Student: The target is a CRAL-TRIO domain-containing protein from Pentapetalae, possibly just one domain of it: MSTQISEIEQEQLLEKLEIFKIHGRDKSGRKILRIIGKFFPARFLSLDVLKKYLEEKIFPRLGRKPFSILYVHTGVQRSENFPGISALRAIYDAIPVNVRDNLQEVYFLHPGLQSRLFLATCGRFLFSGGLYGKLRYISRVDYLWEHVRRNEIEMPEFVYDHDDDLEYRPMMDYGQESDHAGAAVDSPVSSFSMRCIS

The starting nanobody is: EVQLVESGGGLVQTGGSLRLSCTASGSISNFLLIGWYRQVPGTQYELVAGIALGGILVYEDSVKGRFTISRDNAKNTLYLQMNSLKPEDTGMYYCAGNSRTRVGSSWGQGTQVTVSS

Structure prediction before any mutation:
């Protein structure tokens, strides 16, 4: 992760962005940790600050009961929101075992081709605790409501707009990845595939 | 979508100053990051200065102390005051932002800054 701002400023950014929010319940009554990938400021956030934030502000609020994750992948750009495979591994490994053991489902909203390919191949081997088996890909928000209580989750409007675009342009997520900043970040597929093979 | 239009580029001698302006067609306070990127010949785009959500200012190390980013929310305008300019600062400068409310990024057309020896 690249850090160009102070740790105090990074903490302020994490608070204001509302990347991680515990609210709402799935249909089994489990608390939802909502994670919005597009808001993740990979360019400005150190791993240590993120770990400290999660440990202090998020994990205690999950309690000791089973919970589910709603991961919103809508609009994620690699150059802005992807911290790299090594950093993702380190973040995942830093999650306390008792928190990981309470995770029951991961609702993965609007998966892109790269994220699906990564998780089906190399990601299966890199994340302990059976994470891959807990993933449920949700292609449209309307399908999400089969699993999550609709009126209890706050969703950014661009998530609904994306569903409208998918109806008319179903390949939009796959073809709009070009970006003018930070284009040198590792491709998850190419870089990670070499590690998985070796 | 928000449209961004840059102005203020030009030719200036080493040690001189320029002020870049970026006028937006809508509010720029909704951006996760809005700022100035530059492309020097034969290189990738690099973030020069930006304002992240919550008013957090970000500067590339090579411009700290010489450049100042600011914005005027009433005019939907982003500014870059560029002082003590060096030939290395020569490049095409783009105003760009990643919106909190839209999927894609917004980019201006760019304004040329040329710093002569």
């Amino acid at each position: 992760m690249s850090t160009q701002i102070s740790e105090i400023e990074q903490e302020q950014l994490l608070e204001k962005l509302e990347i991680f929010k515990i609210h709402g319940r799935d249909k089994s009554g489990r608390k939802i940790l909502r994670i919005i990938g597009k808001f993740f400021p990979a360019r400005f956030l150190s791993l240590d600050v993120l770990k400290k934030y999660l440990e202090e502000k998020i994990f205690p609020r999950l309690g000791r009961k089973p919970f589910s994750i709603l991961y919103v992948h809508t609009g994620v750009q690699r150059s802005e929101n992807f911290p790299g495979i090594s950093a993702l591994r380190a973040i995942y490994d830093a999650i306390p075992v008792n928190v990981r053991d309470n995770l029951q489902e991961v609702y993965f909203l609007h998966p892109g081709l790269q994220s699906r390919l990564f998780l089906a191949t190399c990601g299966r081997f890199l994340f302990s605790g059976g994470l891959y088996g807990k993933l449920r890909y949700i292609s449209r928000v309307d399908y999400l409501w089969e699993h999550v209580r609709r009126n209890e989750i706050e969703m950014p409007e661009f998530v609904y707009d994306h569903d409208d675009d998918l109806e008319y342009r179903p390949m939009m997520d796959y073809g709009q990845e070009s970006d003018h900043a930070g284009a040198a970040v590792d491709s998850p597929v190419s870089s990670f595939s070499m590690r998985c093979i070796s | 979508e928000v449209q961004l239009v840059e102005s203020g580029g030009g030719l200036v001698q080493t040690g001189g100053s320029l002020r870049l302006s970026c006028t937006a067609s809508g509010s720029i306070s909704n951006f996760l990051l809005i700022g100035w990127y530059r492309q020097v010949p034969g290189t990738q785009y690099e973030l020069v200065a930006g304002i992240a959500l919550g008013g957090i200012l970000v500067y590339e190390d090579s411009v700290k102390g010489r450049f100042t980013i600011s914005r005027d929310n009433a005019k939907n305008t982003l500014y870059l005051q560029m002082n003590s300019l060096k030939p290395e600062d020569t490049g095409m400068y783009y105003c760009a932002g990643n919106s909190r409310t839209r999927v894609g990024s917004s980019w201006g057309q760019g304004t040329q800054v040329t710093v002569s020896s």

Tutor: Every structure and binding effect here, however plausible, is a prediction and not a measurement.

Student: Numbering each chain sequentially, is the nanobody mutation R100->I a gain or a loss for binding?

Tutor: A predicted loss. The nanobody's R100, in CDR3, hydrogen-bonds to the backbone of target L17 and rests against target F39. The mutant has no reliable pose. Isoleucine's side chain cannot donate a hydrogen bond and has less reach, which may explain the drop. The starting design remains the baseline.

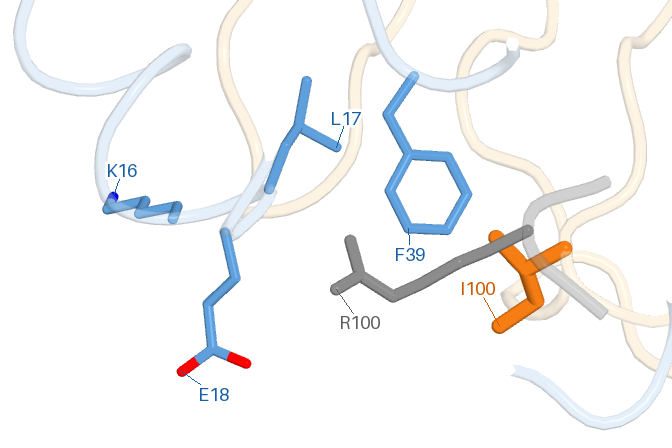
R100->I near target K16, L17, E18 and F39, with the old side chain gray, the new one orange and target residues blue. Dashes in these pictures mark polar contacts in a single prediction; only those that persist from model to model count as bonds in the text.

Student: Should I56->A go into affinity maturation?

Tutor: No, it is predicted to undermine binding. I56, in CDR2, lies against target I5 and the helix residues E9 and L13. With alanine, the binder cannot be placed with confidence. A lone methyl group probably leaves too much of that largely greasy patch uncovered, so I56 stays.

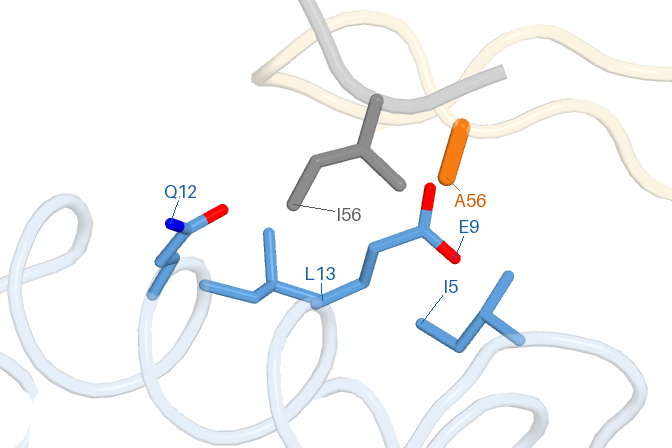
I56->A beside target I5, E9, Q12 and L13.

Student: I only have budget for mutants that improve binding. Does R100->H qualify?

Tutor: It doesn't; computed binding goes down, and again no dependable pose emerges. Histidine can form hydrogen bonds, but it is shorter than arginine and mostly uncharged. It may be unable to span target F39 and the L17 backbone as arginine does.

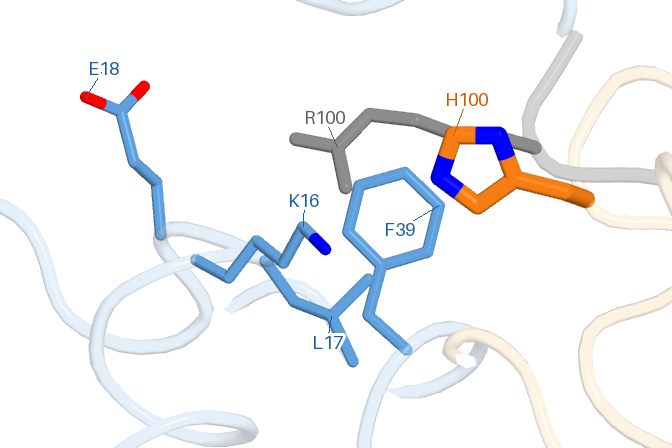
R100->H with target K16, L17, E18 and F39.

Student: With L53->I, does the binder become less sticky toward the target?

Tutor: No, it is predicted to be about equally sticky. L53, in CDR2, touches K16 and L17 on the target helix. Isoleucine keeps only L17, while the binder's V103 picks up target G75 elsewhere. A similarly sized hydrophobic side chain seems tolerated without offering an advantage, so the baseline keeps leucine.

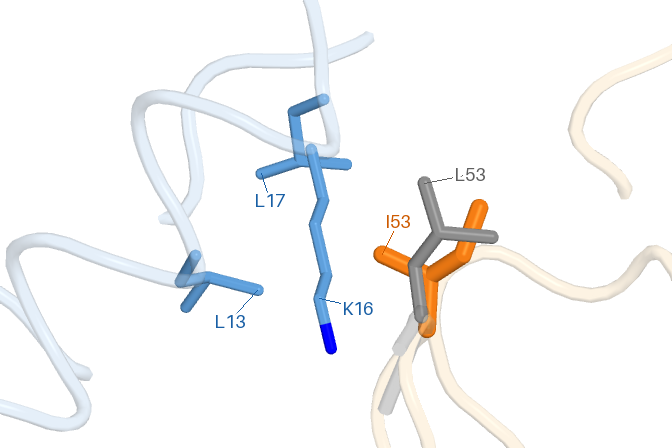
L53->I next to target L13, K16 and L17.

Student: How does R102->Y alter the way the binder recognises the target?

Tutor: Predicted recognition improves, and this mutant becomes the baseline. Both arginine and tyrosine at this CDR3 position hydrogen-bond to target K38 through their backbone. The binder's V103 gains target G75, while its framework Y45 loses target H180.

Those contacts don't clearly explain the gain, especially as the G75 contact also appears with L53->I to no net benefit. Tyrosine may simply suit the loop's shape or surroundings better.

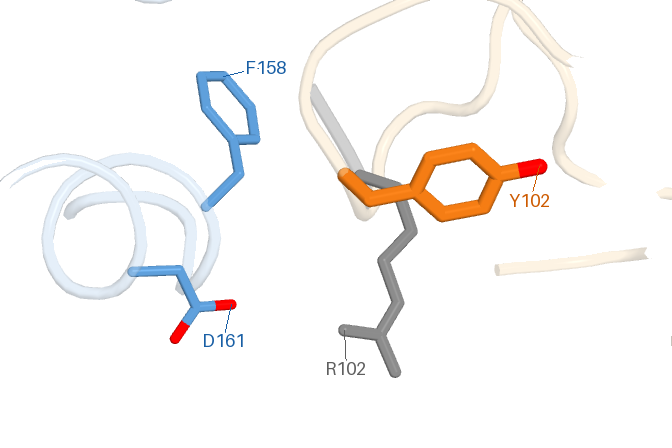
R102->Y near target F158 and D161.

Student: With Y102 in place, is R100->H a gain or a loss?

Tutor: A large predicted loss. In this baseline R100 still reaches target F39 and the backbone of L17, and histidine again leaves the pose uncertain. Tyrosine two positions along does not appear to make arginine dispensable.

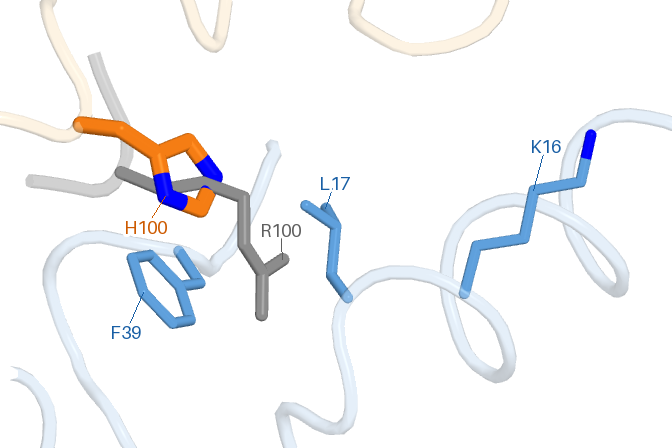
R100->H in the Y102 background, with target K16, L17 and F39.

Student: Is L32->K one to take into affinity maturation?

Tutor: No, it is expected to undermine binding severely. L32, in CDR1, nestles against target K38 and F39, and the mutant has no trustworthy pose. Lysine would bring a positive charge next to another lysine and an aromatic ring. Repulsion and the cost of burying that charge are both plausible reasons.

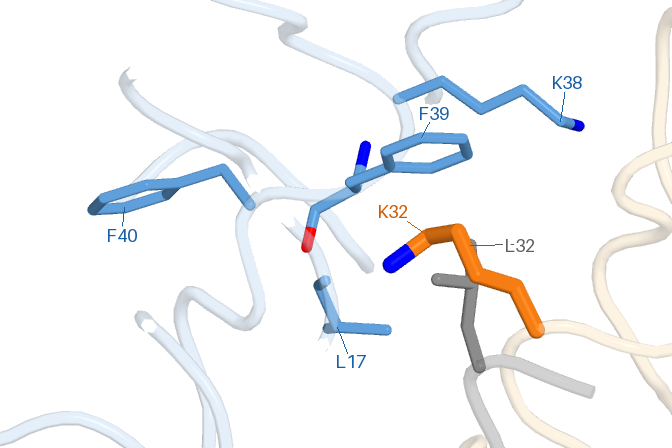
L32->K among target L17, K38, F39 and F40.

Student: Does V58->I earn a place in my budget?

Tutor: It doesn't; predicted binding is essentially flat. V58, in CDR2, meets target I5 and F44. Isoleucine keeps both and also reaches target Q4. There seems to be room for the extra carbon, but the added contact brings no clear benefit, and the baseline keeps valine.

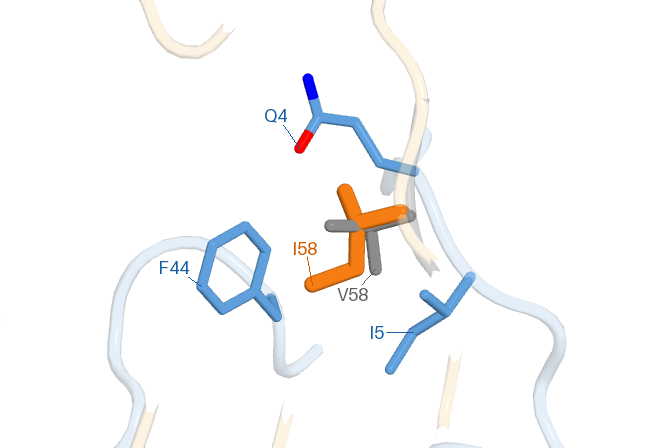
V58->I with target Q4, I5 and F44, the old binder laid onto the new pose.

Student: Do L33->E and I56->Y together make the binder less sticky?

Tutor: Yes, far less sticky in the prediction, with no convincing pose. L33, in CDR1, normally lies against target F44, and I56 covers target I5, E9 and L13. Glutamate would put a charge against a hydrophobic ring, while tyrosine might crowd the helix. Either could be harmful, but this pair cannot tell us which. Neither is kept.

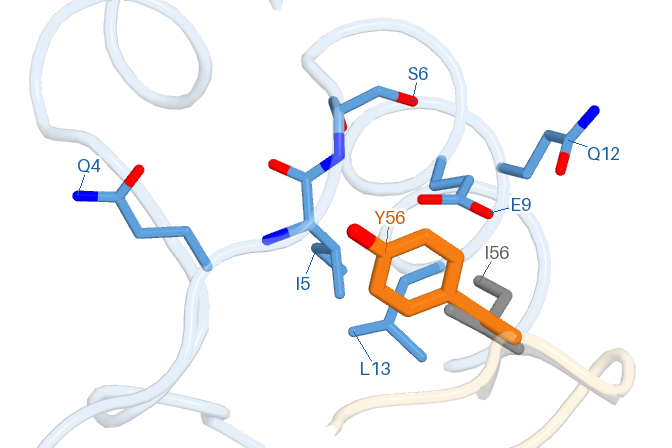
I56->Y near target I5, E9, Q12 and L13, the mutant laid onto the earlier design's pose.

Student: What does Y102->D do to recognition?

Tutor: Modelled recognition worsens, so tyrosine stays. Aspartate preserves the backbone hydrogen bond to target K38, but the binder's V103 loses target G75. Arginine, tyrosine and aspartate all make that bond, so it cannot account for their differences. My inference is that a large, neutral ring supports this part of CDR3 better than either charged side chain.

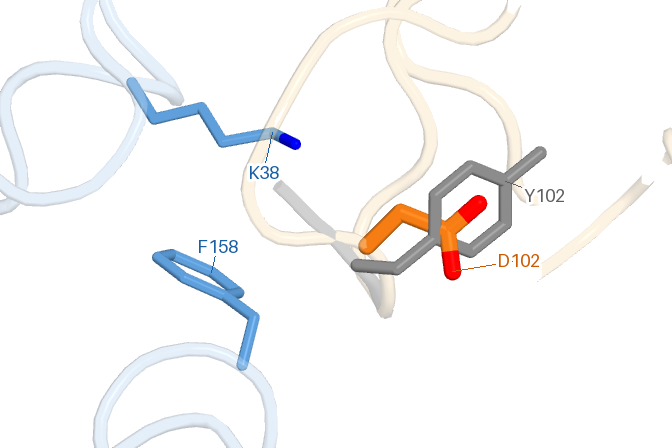
Y102->D with target K38 and F158.

Student: Is the combination of L57->F and S99->Y a gain or a loss?

Tutor: A heavy predicted loss, and the baseline stands. L57, in CDR2, only grazes target I5, while S99, in CDR3, hydrogen-bonds to target K38 through its backbone. With both replaced, the binding position is unresolved. The bulky rings might distort their loops, but the contacts don't show this, and neither mutation can be blamed individually.

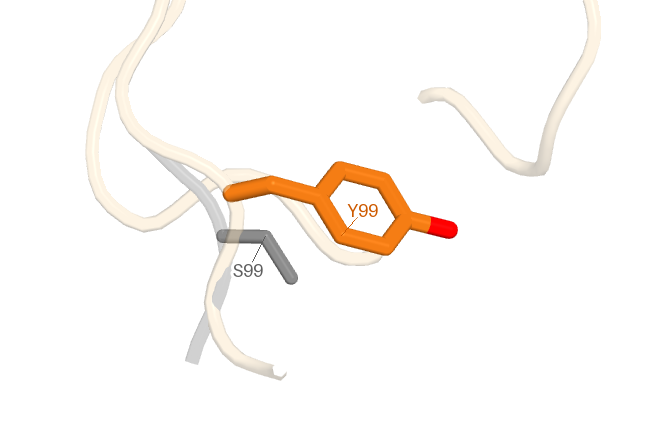
S99->Y, with no target residue close enough to be drawn.

Student: Should L57->P with V58->I go into affinity maturation?

Tutor: Yes, the pair is predicted to boost binding, and both enter the baseline. Proline just brushes target I5, as leucine does. I58 retains target I5 and F44 and adds Q4.

Since V58->I alone makes little difference on the same background, the gain seems to need proline, by itself or together with isoleucine. Proline restricts the backbone and may hold its neighbours, I56 and I58, in a useful shape. The contacts alone don't establish that.

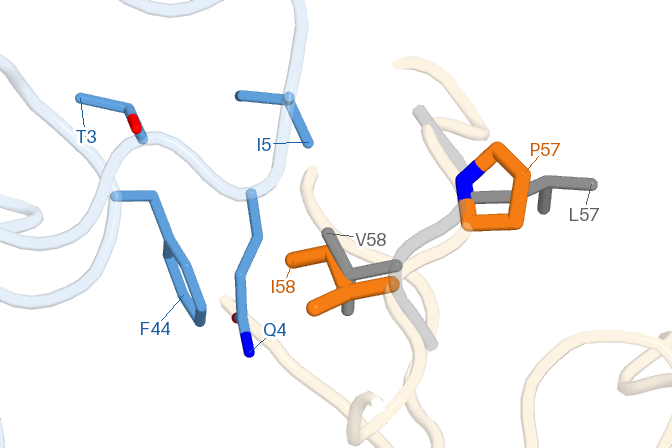
L57->P and V58->I beside target T3, Q4, I5 and F44.

Student: On my improvements-only budget, does L53->F qualify?

Tutor: It qualifies; computed binding goes up, making this the new baseline. Phenylalanine keeps leucine's contacts with target K16 and L17, and the binder's L32 now reaches L17 as well. The broader ring probably covers L17 and the hydrocarbon stretch of K16 more fully. That fits the earlier result with isoleucine, which changes the shape without adding size and gives no gain.

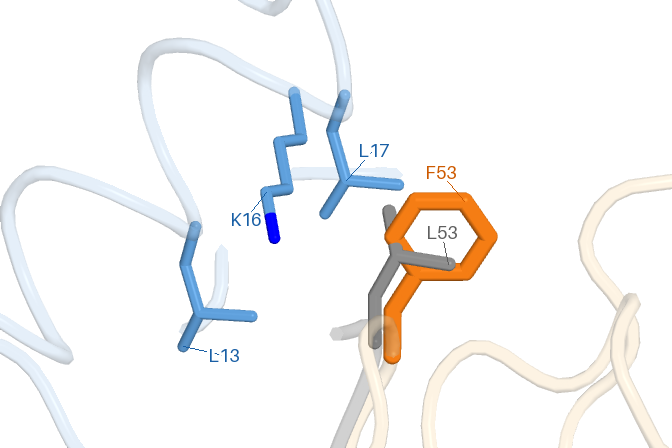
L53->F against target L13, K16 and L17.

Student: Does I56->L leave the binder less sticky?

Tutor: Yes, it is predicted to be less sticky, so I56 stays. Leucine retains target E9 but loses I5 and L13, and the binder's L32 slips away from target L17. Hydrogen bonds appear from the backbone of binder G54 to target K16 and from binder R100 to the L17 backbone, the latter having lapsed in the baseline.

They apparently don't make up for the lost hydrophobic packing. Leucine and isoleucine are the same size, so where the side chain branches seems to matter here.

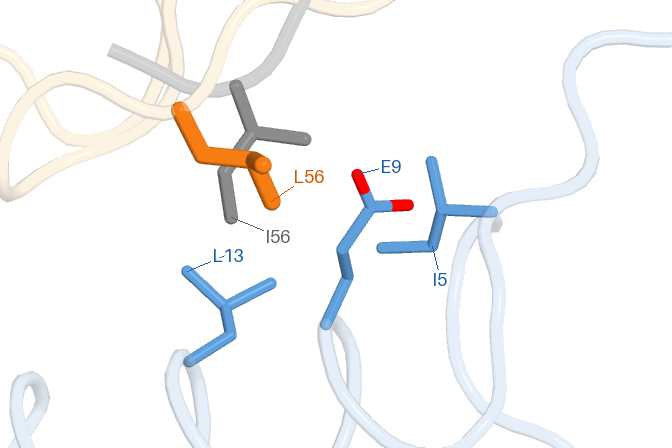
I56->L with target I5, E9 and L13.

Student: And how does I56->R alter recognition?

Tutor: Predicted recognition worsens sharply, and no credible pose remains. Arginine could in principle pair with target E9, but isoleucine also covers target I5 and L13. A long, charged side chain probably fits badly between those hydrophobic residues. Along with the alanine and leucine mutants, this suggests a site that wants a closely fitting nonpolar shape.

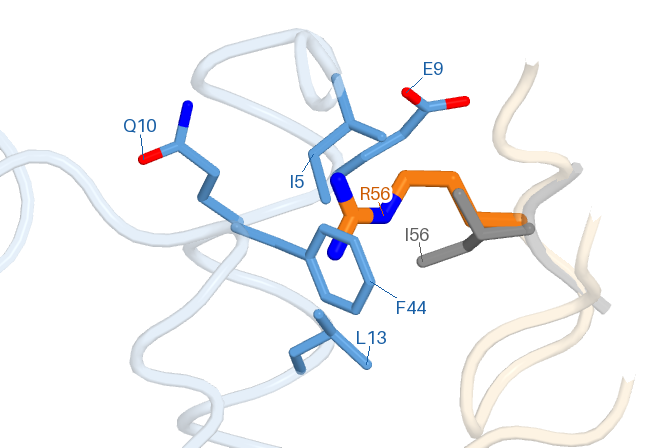
I56->R near target I5, E9, L13 and F44, the mutant laid onto the earlier design's pose.

Student: Would you call S99->D a gain or a loss?

Tutor: A large predicted loss, so serine stays. Aspartate keeps the same backbone hydrogen bond to target K38, and the contacts offer no explanation. The new charge might disturb CDR3 itself. Placing an acidic residue near a target lysine is no guarantee of a salt bridge.

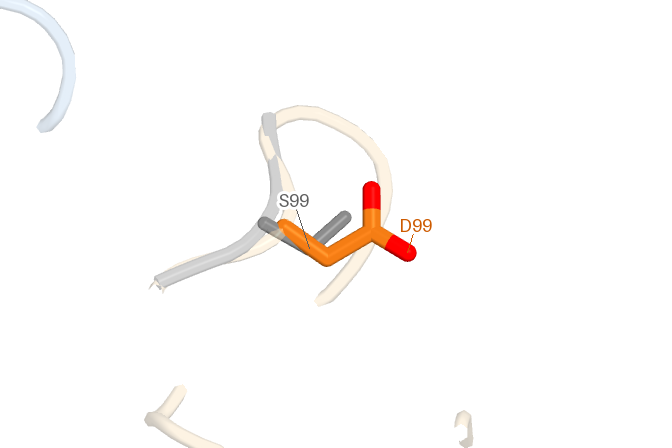
S99->D, with no target residue near enough to be shown.

Student: Should F53->I with I58->S go into affinity maturation?

Tutor: No, together they are predicted to undermine binding badly, leaving no reliable pose. In the baseline, F53 covers target K16 and L17, and I58 covers target I5 and F44. Isoleucine at 53 probably gives up the ring's advantage, while serine at 58 puts a small polar group against a greasy surface. Their separate shares of the loss are unknown, and neither is kept.

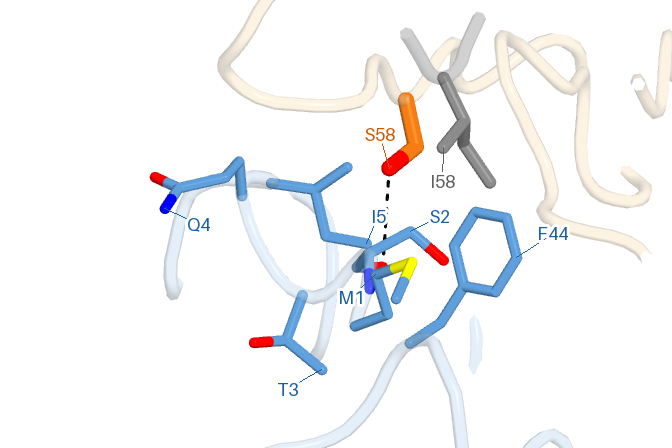
I58->S near target Q4, I5 and F44.

Student: Which design comes out best overall?

Tutor: The one carrying L53->F, L57->P, V58->I and R102->Y. It has a confidently modelled interface and is predicted to bind far better than the starting design.

Its sequence is: EVQLVESGGGLVQTGGSLRLSCTASGSISNFLLIGWYRQVPGTQYELVAGIAFGGIPIYEDSVKGRFTISRDNAKNTLYLQMNSLKPEDTGMYYCAGNSRTYVGSSWGQGTQVTVSS

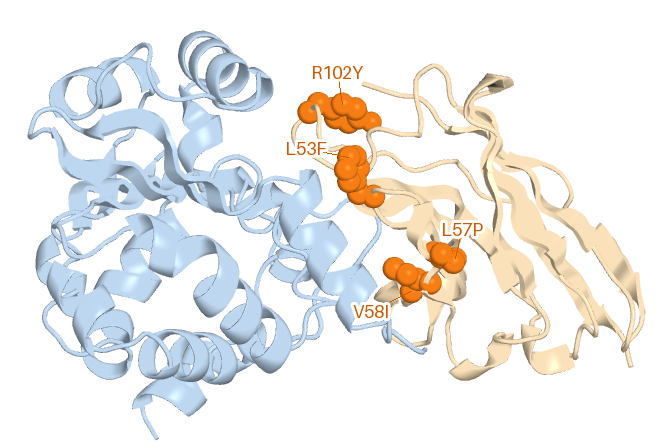
The whole final complex, with the target pale blue, the binder pale orange and side chains that differ from the start as orange spheres.

Student: So what does this target want from a binder?

Tutor: The predictions favor well-fitted hydrophobic side chains in CDR1 and CDR2. On the binder, that means isoleucine at 56 against target I5, E9 and L13, and phenylalanine at 53 over target K16 and L17. L32 covers target L17, K38 and F39, while L33 and I58 share target F44. Proline at 57 is favored alongside I58, perhaps for the loop's shape.

In CDR3, they favor serine at 99, arginine at 100 against target F39, and tyrosine at 102. Target K38 is a hub, hydrogen-bonding with binder N98 and the backbones of S99 and Y102. Binder V103 meets target G75 and F158, S105 bonds to target Q77, and framework Y37 and Y45 reach target R43 and G182 and A183, respectively, though no mutant probes those binder positions.

The predictions argue against a positive charge at 32 or 56, shrinking or rebranching I56, replacing R100 with isoleucine or histidine, and aspartate at 99 or 102. They also caution against judging a mutation by its hydrogen bonds alone, since a mutant can keep or add them and still be predicted to bind less well.